The target is an iron-sulfur cluster assembly accessory protein from a Gammaproteobacteria bacterium.

Target sequence: MLNFTSAATAILRNHLPESPEAGYRLLMQKSCSNVKYTLRLENEIRANDELVELEGGIKLFIDSETFPMVDNTKVDFVEENNQSGFVFDNPNITKSGCASCESGC

Starting nanobody, numbered sequentially along the chain: QVQLQESGGGLVQPGGSLRLSCAASGSISDVLSMGWYRQAPGKQREPVAISYANGPPKYAEPVKGRFTISRDNAQNKVYLQMNSLKPEDTAVYYCWLLEGFSTFMSWGQGTQVTVSS

The predicted pose of the binder on its target:
Amino acid sequence: MLNFTSAATAILRNHLPESPEAGYRLLMQKSCSNVKYTLRLENEIRANDELVELEGGIKLFIDSETFPMVDNTKVDFVEENNQSGFVFDNPNITKSGCASCESGC
Amino acid sequence: QVQLQESGGGLVQPGGSLRLSCAASGSISDVLSMGWYRQAPGKQREPVAISYANGPPKYAEPVKGRFTISRDNAQNKVYLQMNSLKPEDTAVYYCWLLEGFSTFMSWGQGTQVTVSS
């Protein structure tokens, strides 16, 4: 399924608000050869959500249309020179160019 | 990326107070969360206080009731008021922020706080 490393879950757990409803929402925007991931705090499940429970009971909400596109993604958290971030390794994304794209690529 | 600079650390006696300040190079209005971590000698870095855009702040159990986080979005600063300081509060204190839209986390360089008689 989705695979969050221990480093990634530790950051998510540390930053989670003290609310039993609290979780994170994963969003994905895909255009041509670009993929952008967004994490947001969320405390309300929506009708079309897939709920993924991460290690330690962390709730991850993903829209059902998005879930197949991020399935099997490995999410890590890396640190470098006082800067750090989440890294997404998604096997569902091809690195082929956007030969059919006519702008912005 | 936002750059962060901490200030306000120093040497203080037990029971004393310090106010840490963190200046950000850009807007902090849109961050997912921001706050303070600390790292004591021989220990791993641990969260201290977290400020969220909405809702109450979160504090680590050892500092609840003694530390207060606040922020000034107009000046792009975050503060940590530390009261009733104890020797176990001795650590390097790091300001941080997490940008949800870019999934990046930024850290300052740290400011030393020493609580000793």
């Amino acid at each position: 399924m989705l695979n969050f490393t221990s480093a990634a879950t530790a950051i998510l757990r540390n930053h989670l608000p003290e609310s039993p409803e609290a979780g994170y929402r994963l969003l994905m925007q895909k255009s041509c050869s670009n993929v952008k991931y967004t994490l947001r705090l969320e405390n309300e499940i929506r009708a079309n959500d897939e709920l993924v429970e991460l290690e330690g009971g962390i709730k991850l909400f993903i829209d059902s249309e998005t879930f197949p596109m991020v399935d099997n993604t490995k999410v890590d958290f890396v640190e470098e020179n006082n800067q750090s971030g989440f890294v997404f390794d998604n096997p569902n994304i091809t690195k082929s160019g956007c030969a059919s794209c006519e702008s912005g690529c | 990326q936002v750059q962060l600079q901490e200030s306000g650390g120093g040497l203080v006696q037990p029971g004393g107070s310090l106010r840490l300040s963190c200046a950000a190079s850009g807007s902090i209005s849109d961050v997912l969360s921001m706050g303070w971590y600390r790292q004591a000698p021989g220990k791993q870095r641990e969260p201290v206080a977290i400020s969220y855009a909405n809702g109450p702040p979160k504090y680590a159990e050892p500092v609840k009731g003694r530390f207060t986080i606040s922020r000034d979005n107009a000046q792009n600063k975050v503060y940590l008021q530390m009261n009733s300081l104890k020797p176990e509060d001795t650590a390097v204190y790091y300001c941080w922020l997490l940008e949800g839209f870019s999934t990046f986390m930024s850290w300052g360089q740290g400011t030393q706080v020493t609580v000793s008689s």

All structures and outcomes here are computed predictions, and no binding was measured.

## Trial 1: G100K

Problem: With the starting nanobody as the parent sequence, what does G100K in CDR3 do?

Solution: It is predicted to bind worse. Gly100 makes a backbone hydrogen bond with target Leu39, whereas the lysine variant has no reliable pose. Glycine's small size or flexibility may suit this close approach. The change is dropped.

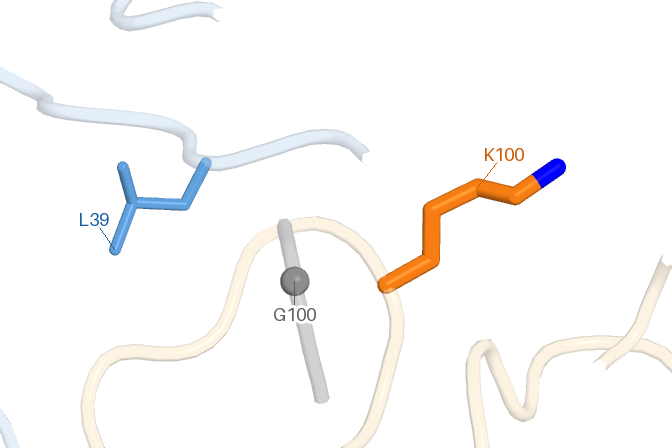
G100K near target Leu39, overlaid on the parent pose, with the old side chain gray, the new one orange and target residues blue. These views use one predicted model apiece and draw its polar contacts as dashes; a bond that most other predictions lack is treated as absent in the text.

## Trial 2: S33Y/K58L

Problem: How does S33Y/K58L, spanning CDR1 and CDR2, fare?

Solution: Predicted affinity decreases sharply. In the parent sequence, Ser33 hydrogen-bonds to target His15, while Lys58 bonds to the backbone of target Leu16 and lies against Glu18. The variant cannot be placed confidently, and this trial alone cannot assign blame. Neither change is kept.

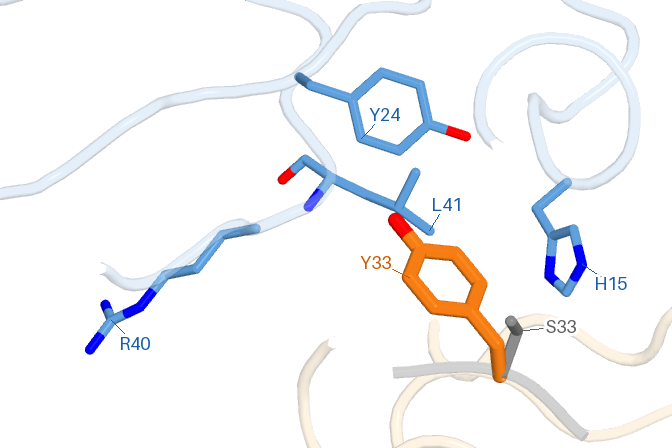
S33Y overlaid on the parent pose, with target His15, Tyr24, Arg40 and Leu41.

## Trial 3: S33Y

Problem: What does S33Y do alone?

Solution: It is predicted to be tolerated, with no clear gain. Tyr33 gives up the bond to target His15 and instead touches Leu41 and bonds to its backbone. The pose shifts, bringing binder Tyr37 and Ile50 against target His15 but separating binder Gln1 from target Gln83. The previous loss therefore probably comes from K58L or the combination. Ser33 stays.

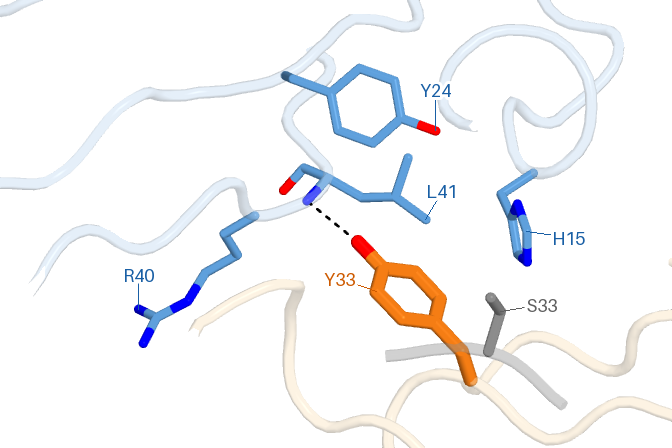
S33Y with target His15, Tyr24, Arg40 and Leu41.

## Trial 4: Y52D

Problem: How does Y52D in CDR2 affect the design?

Solution: The modelled interaction gets much weaker. Tyr52 rests on target His15, Pro17 and Leu41 and hydrogen-bonds to the His15 backbone. With aspartate, no dependable pose emerges. A short, charged side chain probably cannot cover this largely nonpolar patch, and Tyr52 is retained.

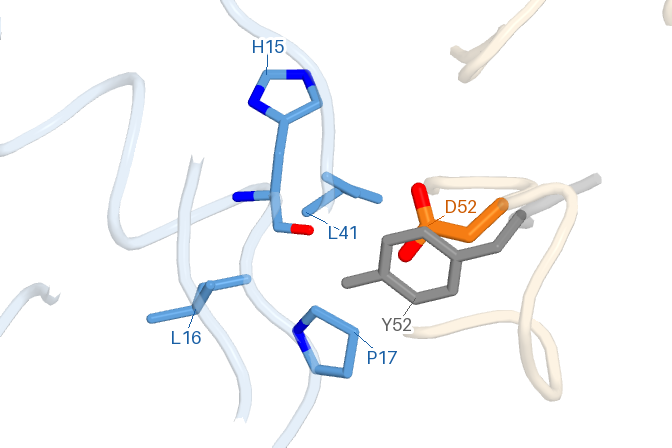
Y52D with target His15, Leu16, Pro17 and Leu41.

## Trial 5: M105S

Problem: What follows from M105S in CDR3?

Solution: The variant is expected to be a weaker binder. Met105 packs against target His15, Phe77 and Ser84 and makes a backbone bond with Ser84. The serine variant's pose is uncertain, but a small polar group would plausibly leave this hydrophobic site unfilled. The change is discarded.

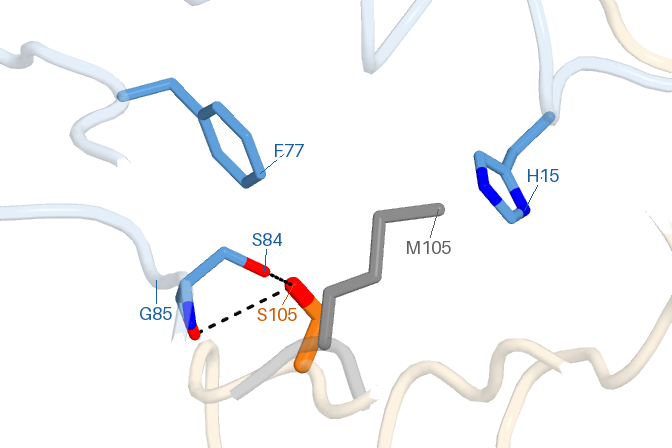
M105S with target His15, Phe77, Ser84 and Gly85.

## Trial 6: Y52R/G100W

Problem: What happens when CDR2 and CDR3 carry Y52R/G100W?

Solution: The pair is predicted to be severely damaging. No trustworthy pose shows what replaces the Tyr52 contacts around target Pro17 or the Gly100 bond to target Leu39. Arginine brings charge to a nonpolar patch and tryptophan adds bulk, so either could be responsible. Both are dropped.

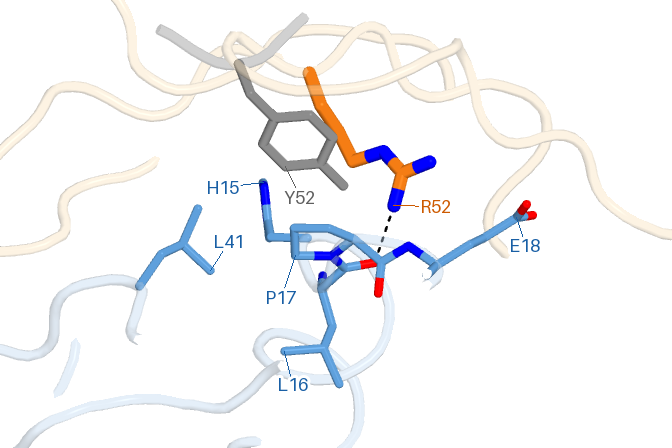
Y52R with target His15, Leu16, Pro17, Glu18 and Leu41.

## Trial 7: K58Q

Problem: What is the effect of K58Q in CDR2?

Solution: It is predicted to bind far worse. Lys58 reaches the backbone of target Leu16 beside the acidic Glu18, while the glutamine variant lacks a credible pose. Glutamine can still donate hydrogen bonds, so lysine's charge or reach probably matters, which also fits the result with K58L. Lys58 remains.

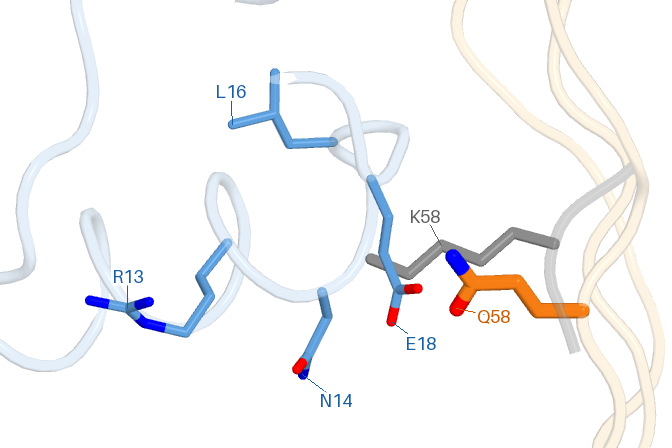
K58Q with target Arg13, Asn14, Leu16 and Glu18.

## Trial 8: L98F

Problem: How does the design respond to L98F in CDR3?

Solution: Predicted affinity increases. Phe98 touches target His15 and Phe86, just as leucine does, and binder Lys58 gains a bond to the backbone of target Asn14. The larger, flat ring may fit these aromatic neighbours more fully. L98F joins the parent sequence.

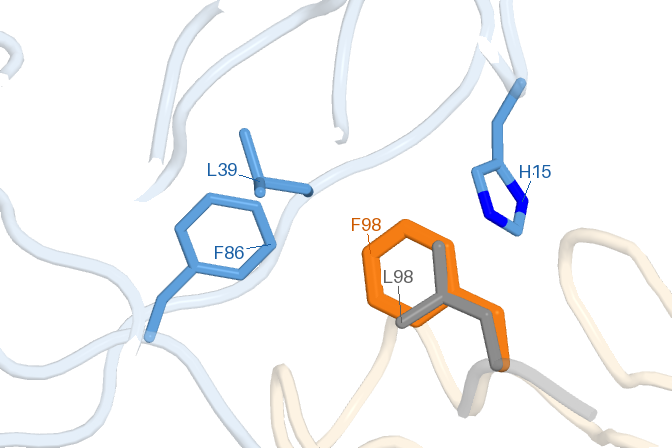
L98F with target His15, Leu39 and Phe86.

## Trial 9: M105H

Problem: What does M105H do in the new parent sequence?

Solution: The modelled interaction gets weaker. His105 keeps the backbone bond with target Ser84 but loses methionine's packing on His15 and Phe77. Binder Leu32 and Thr103 also lose contact with target Leu39. As with serine, a polar side chain seems a poor match here, and the change is set aside.

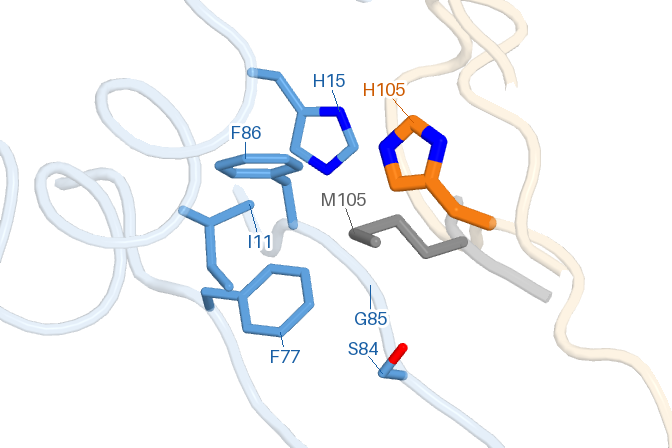
M105H with target Ile11, His15, Phe77, Ser84, Gly85 and Phe86.

## Trial 10: F101H

Problem: How does F101H in CDR3 compare with the parent sequence?

Solution: Predicted affinity is essentially unchanged. Phe101 bonds to target Thr38 through its backbone, whereas His101 only grazes the strand from Lys36 to Leu39. Neither that bond nor the phenyl ring appears decisive. Phe101 stays.

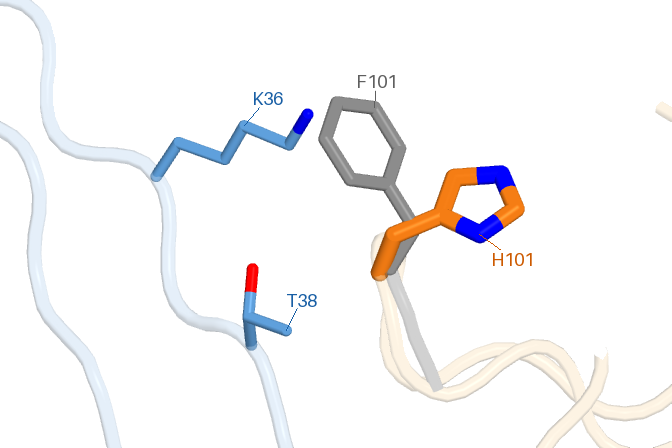
F101H with target Lys36 and Thr38.

## Trial 11: T103P/M105I

Problem: What comes of T103P/M105I, both in CDR3?

Solution: This variant is expected to be a stronger binder. Pro103 preserves threonine's backbone bond with target Phe86 and its packing on Leu39, Phe86 and Phe88, though not on Tyr37 or Thr38. Ile105 keeps methionine's contacts and also reaches target Ile11. Binder Ser102 gains a backbone bond with target Tyr37, while the salt bridge from binder Lys64 to target Glu18 is among the contacts lost.

Proline may stiffen the loop, and isoleucine is hydrophobic and suits an extended backbone, but their contributions cannot be separated. Both enter the parent sequence.

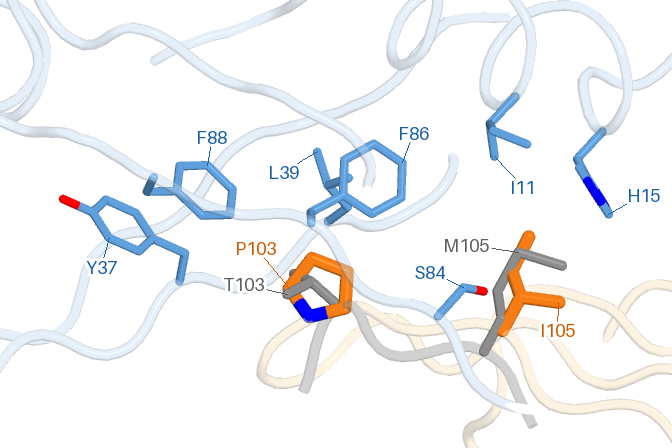
T103P/M105I with target Ile11, His15, Tyr37, Leu39, Ser84, Phe86 and Phe88.

## Trial 12: G55Y

Problem: What does G55Y in CDR2 do?

Solution: The change is predicted to be advantageous. Gly55 has no lasting contact with the target, but Tyr55 lies against Pro17, Ser19 and Leu41. Its ring probably extends the surface already covered by binder Tyr52. G55Y is carried forward.

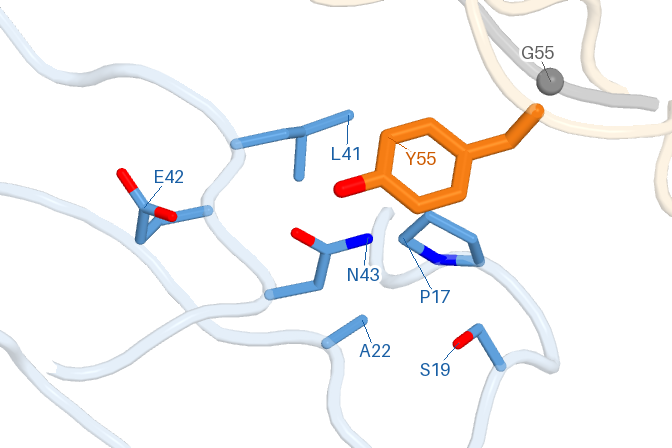
G55Y with target Pro17, Ser19, Ala22, Leu41, Glu42 and Asn43.

## Trial 13: Y52G

Problem: With Tyr55 in place, what is the effect of Y52G?

Solution: Predicted affinity decreases. Tyr52 bonds to the backbone of target His15 and Leu16 and packs on both, as well as on Pro17 and Leu41. Glycine merely brushes Leu41, and binder Ser33 loses its bond to target His15. New contacts from binder Leu32, Ile50 and Tyr55 apparently cannot compensate, so Tyr52 stays.

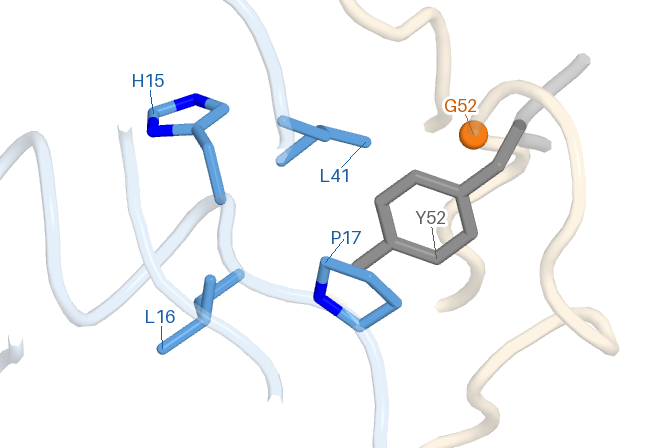
Y52G with target His15, Leu16, Pro17 and Leu41.

## Trial 14: I105P

Problem: How does I105P in CDR3 fare?

Solution: It is predicted to bind much worse. Ile105 packs on target Ile11, His15 and Phe77 and pairs with the Ser84 backbone, while Pro105 holds no steady contact. The bond from binder Gly100 to target Leu39 also disappears. Proline lacks a backbone NH and restricts the chain, which probably disrupts pairing here even though position 103 accepts it. Ile105 is retained.

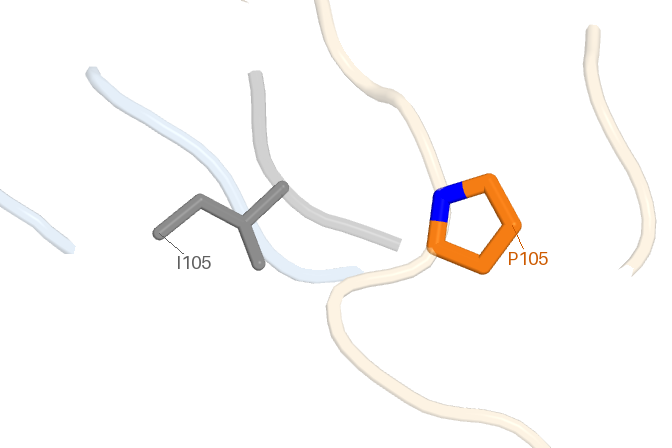
I105P with the parent binder overlaid on the new pose, and no target residue near enough to draw.

## Trial 15: Y52M

Problem: What happens with Y52M in CDR2?

Solution: The modelled interaction gets weaker. Met52 still touches target Pro17 and Leu41 but loses tyrosine's packing and hydrogen bonds at His15 and Leu16. Hydrophobicity alone seems insufficient, and the variants at this position together suggest a need for tyrosine's ring and hydroxyl. The change is dropped.

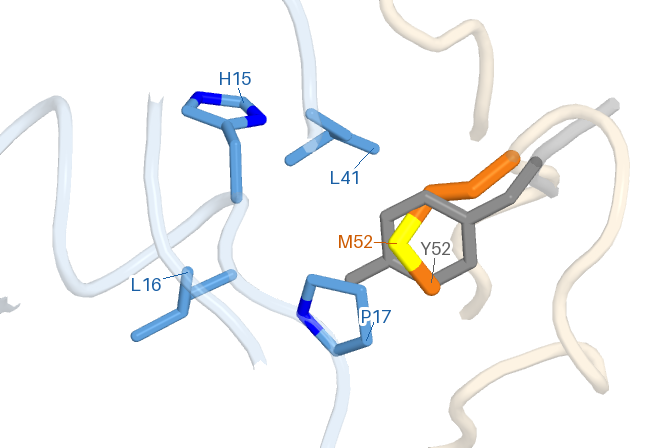
Y52M with target His15, Leu16, Pro17 and Leu41.

## Trial 16: N54D/S102G

Problem: What results from N54D/S102G, in CDR2 and CDR3?

Solution: The pair is predicted to be damaging. Binder position 54 has no steady target contact before or after, and Gly102 keeps serine's backbone bond with target Tyr37. Binder Trp107 loses contact with target Gln83, but the contacts offer little explanation. Neither change is kept.

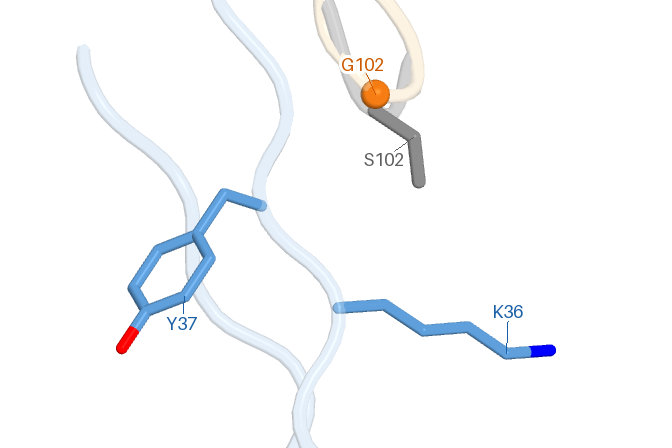
S102G with target Lys36 and Tyr37.

## Trial 17: N54D

Problem: What does N54D do by itself?

Solution: It is predicted to bind about as well as the parent sequence. Asp54, like asparagine, makes no stable target contact. Binder Trp107 again leaves target Gln83, so that loss is unlikely to explain the previous trial. Suspicion falls on S102G, perhaps because glycine loosens the loop. Asn54 stays.

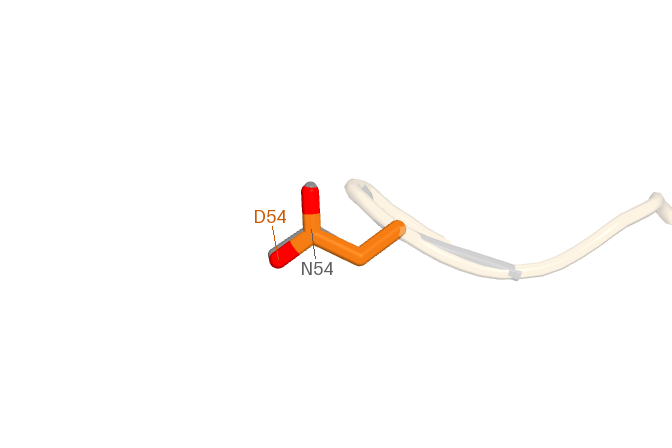
N54D, with no target residue near enough to draw.

## Trial 18: G100H/F104S

Problem: How does G100H/F104S in CDR3 affect the design?

Solution: The variant is expected to be a weaker binder. His100 keeps glycine's backbone bond with target Leu39, adds another bond to that backbone and touches Arg40. Ser104, like phenylalanine, only skims target Ser84 and Gly85, while binder Gln1 and Trp107 lose their packing on target Gln83. Added contacts evidently need not improve a design, though either change could cause the loss. Both are dropped.

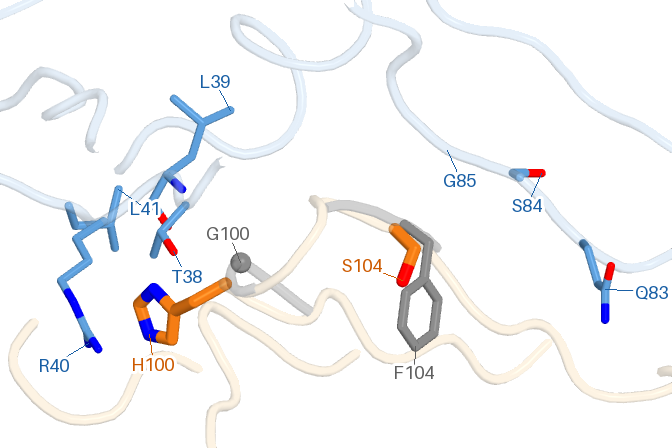
G100H/F104S with target Thr38, Leu39, Arg40, Leu41, Gln83, Ser84 and Gly85.

## What this target wants

The best design comes from trial 12 and carries G55Y/L98F/T103P/M105I. It has a confidently modelled interface and is predicted to bind far better than the starting nanobody.

Final sequence: QVQLQESGGGLVQPGGSLRLSCAASGSISDVLSMGWYRQAPGKQREPVAISYANYPPKYAEPVKGRFTISRDNAQNKVYLQMNSLKPEDTAVYYCWLFEGFSPFISWGQGTQVTVSS

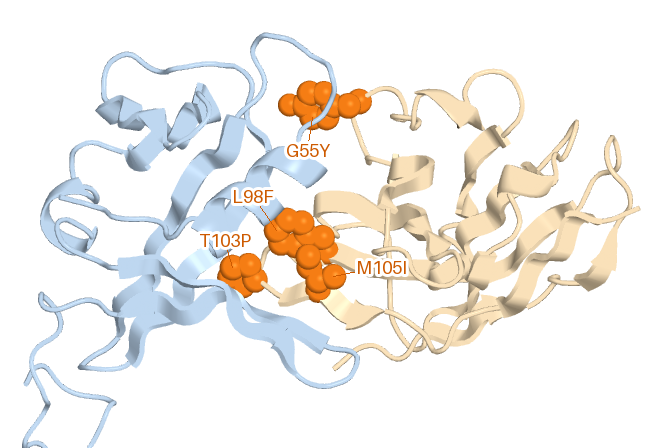
The final complex, with the target pale blue, the binder pale orange and side chains that differ from the start as orange spheres.

The predictions favor a CDR3 whose backbone pairs with the target's strands, joining binder Gly100, Ser102, Pro103 and Ile105 to target Leu39, Tyr37, Phe86 and Ser84, respectively. They also favor hydrophobic side chains along this loop: an aromatic ring at 98 against target His15 and Phe86, and proline at 103 together with isoleucine at 105, covering target Leu39, Phe88, Ile11 and Phe77.

In CDR2, they favor tyrosine at 52 for packing and hydrogen bonding around target His15 and Leu16, another tyrosine at 55 over target Pro17 and Leu41, and lysine at 58 beside target Glu18. Binder positions 33, 54 and 101 tolerate the substitutions tried, without benefit.

The changes to avoid, according to these predictions, are replacing binder Tyr52, removing the charge at 58, and putting a polar residue or proline at 105. Glycine remains the safest choice at 100, and serine probably so at 102.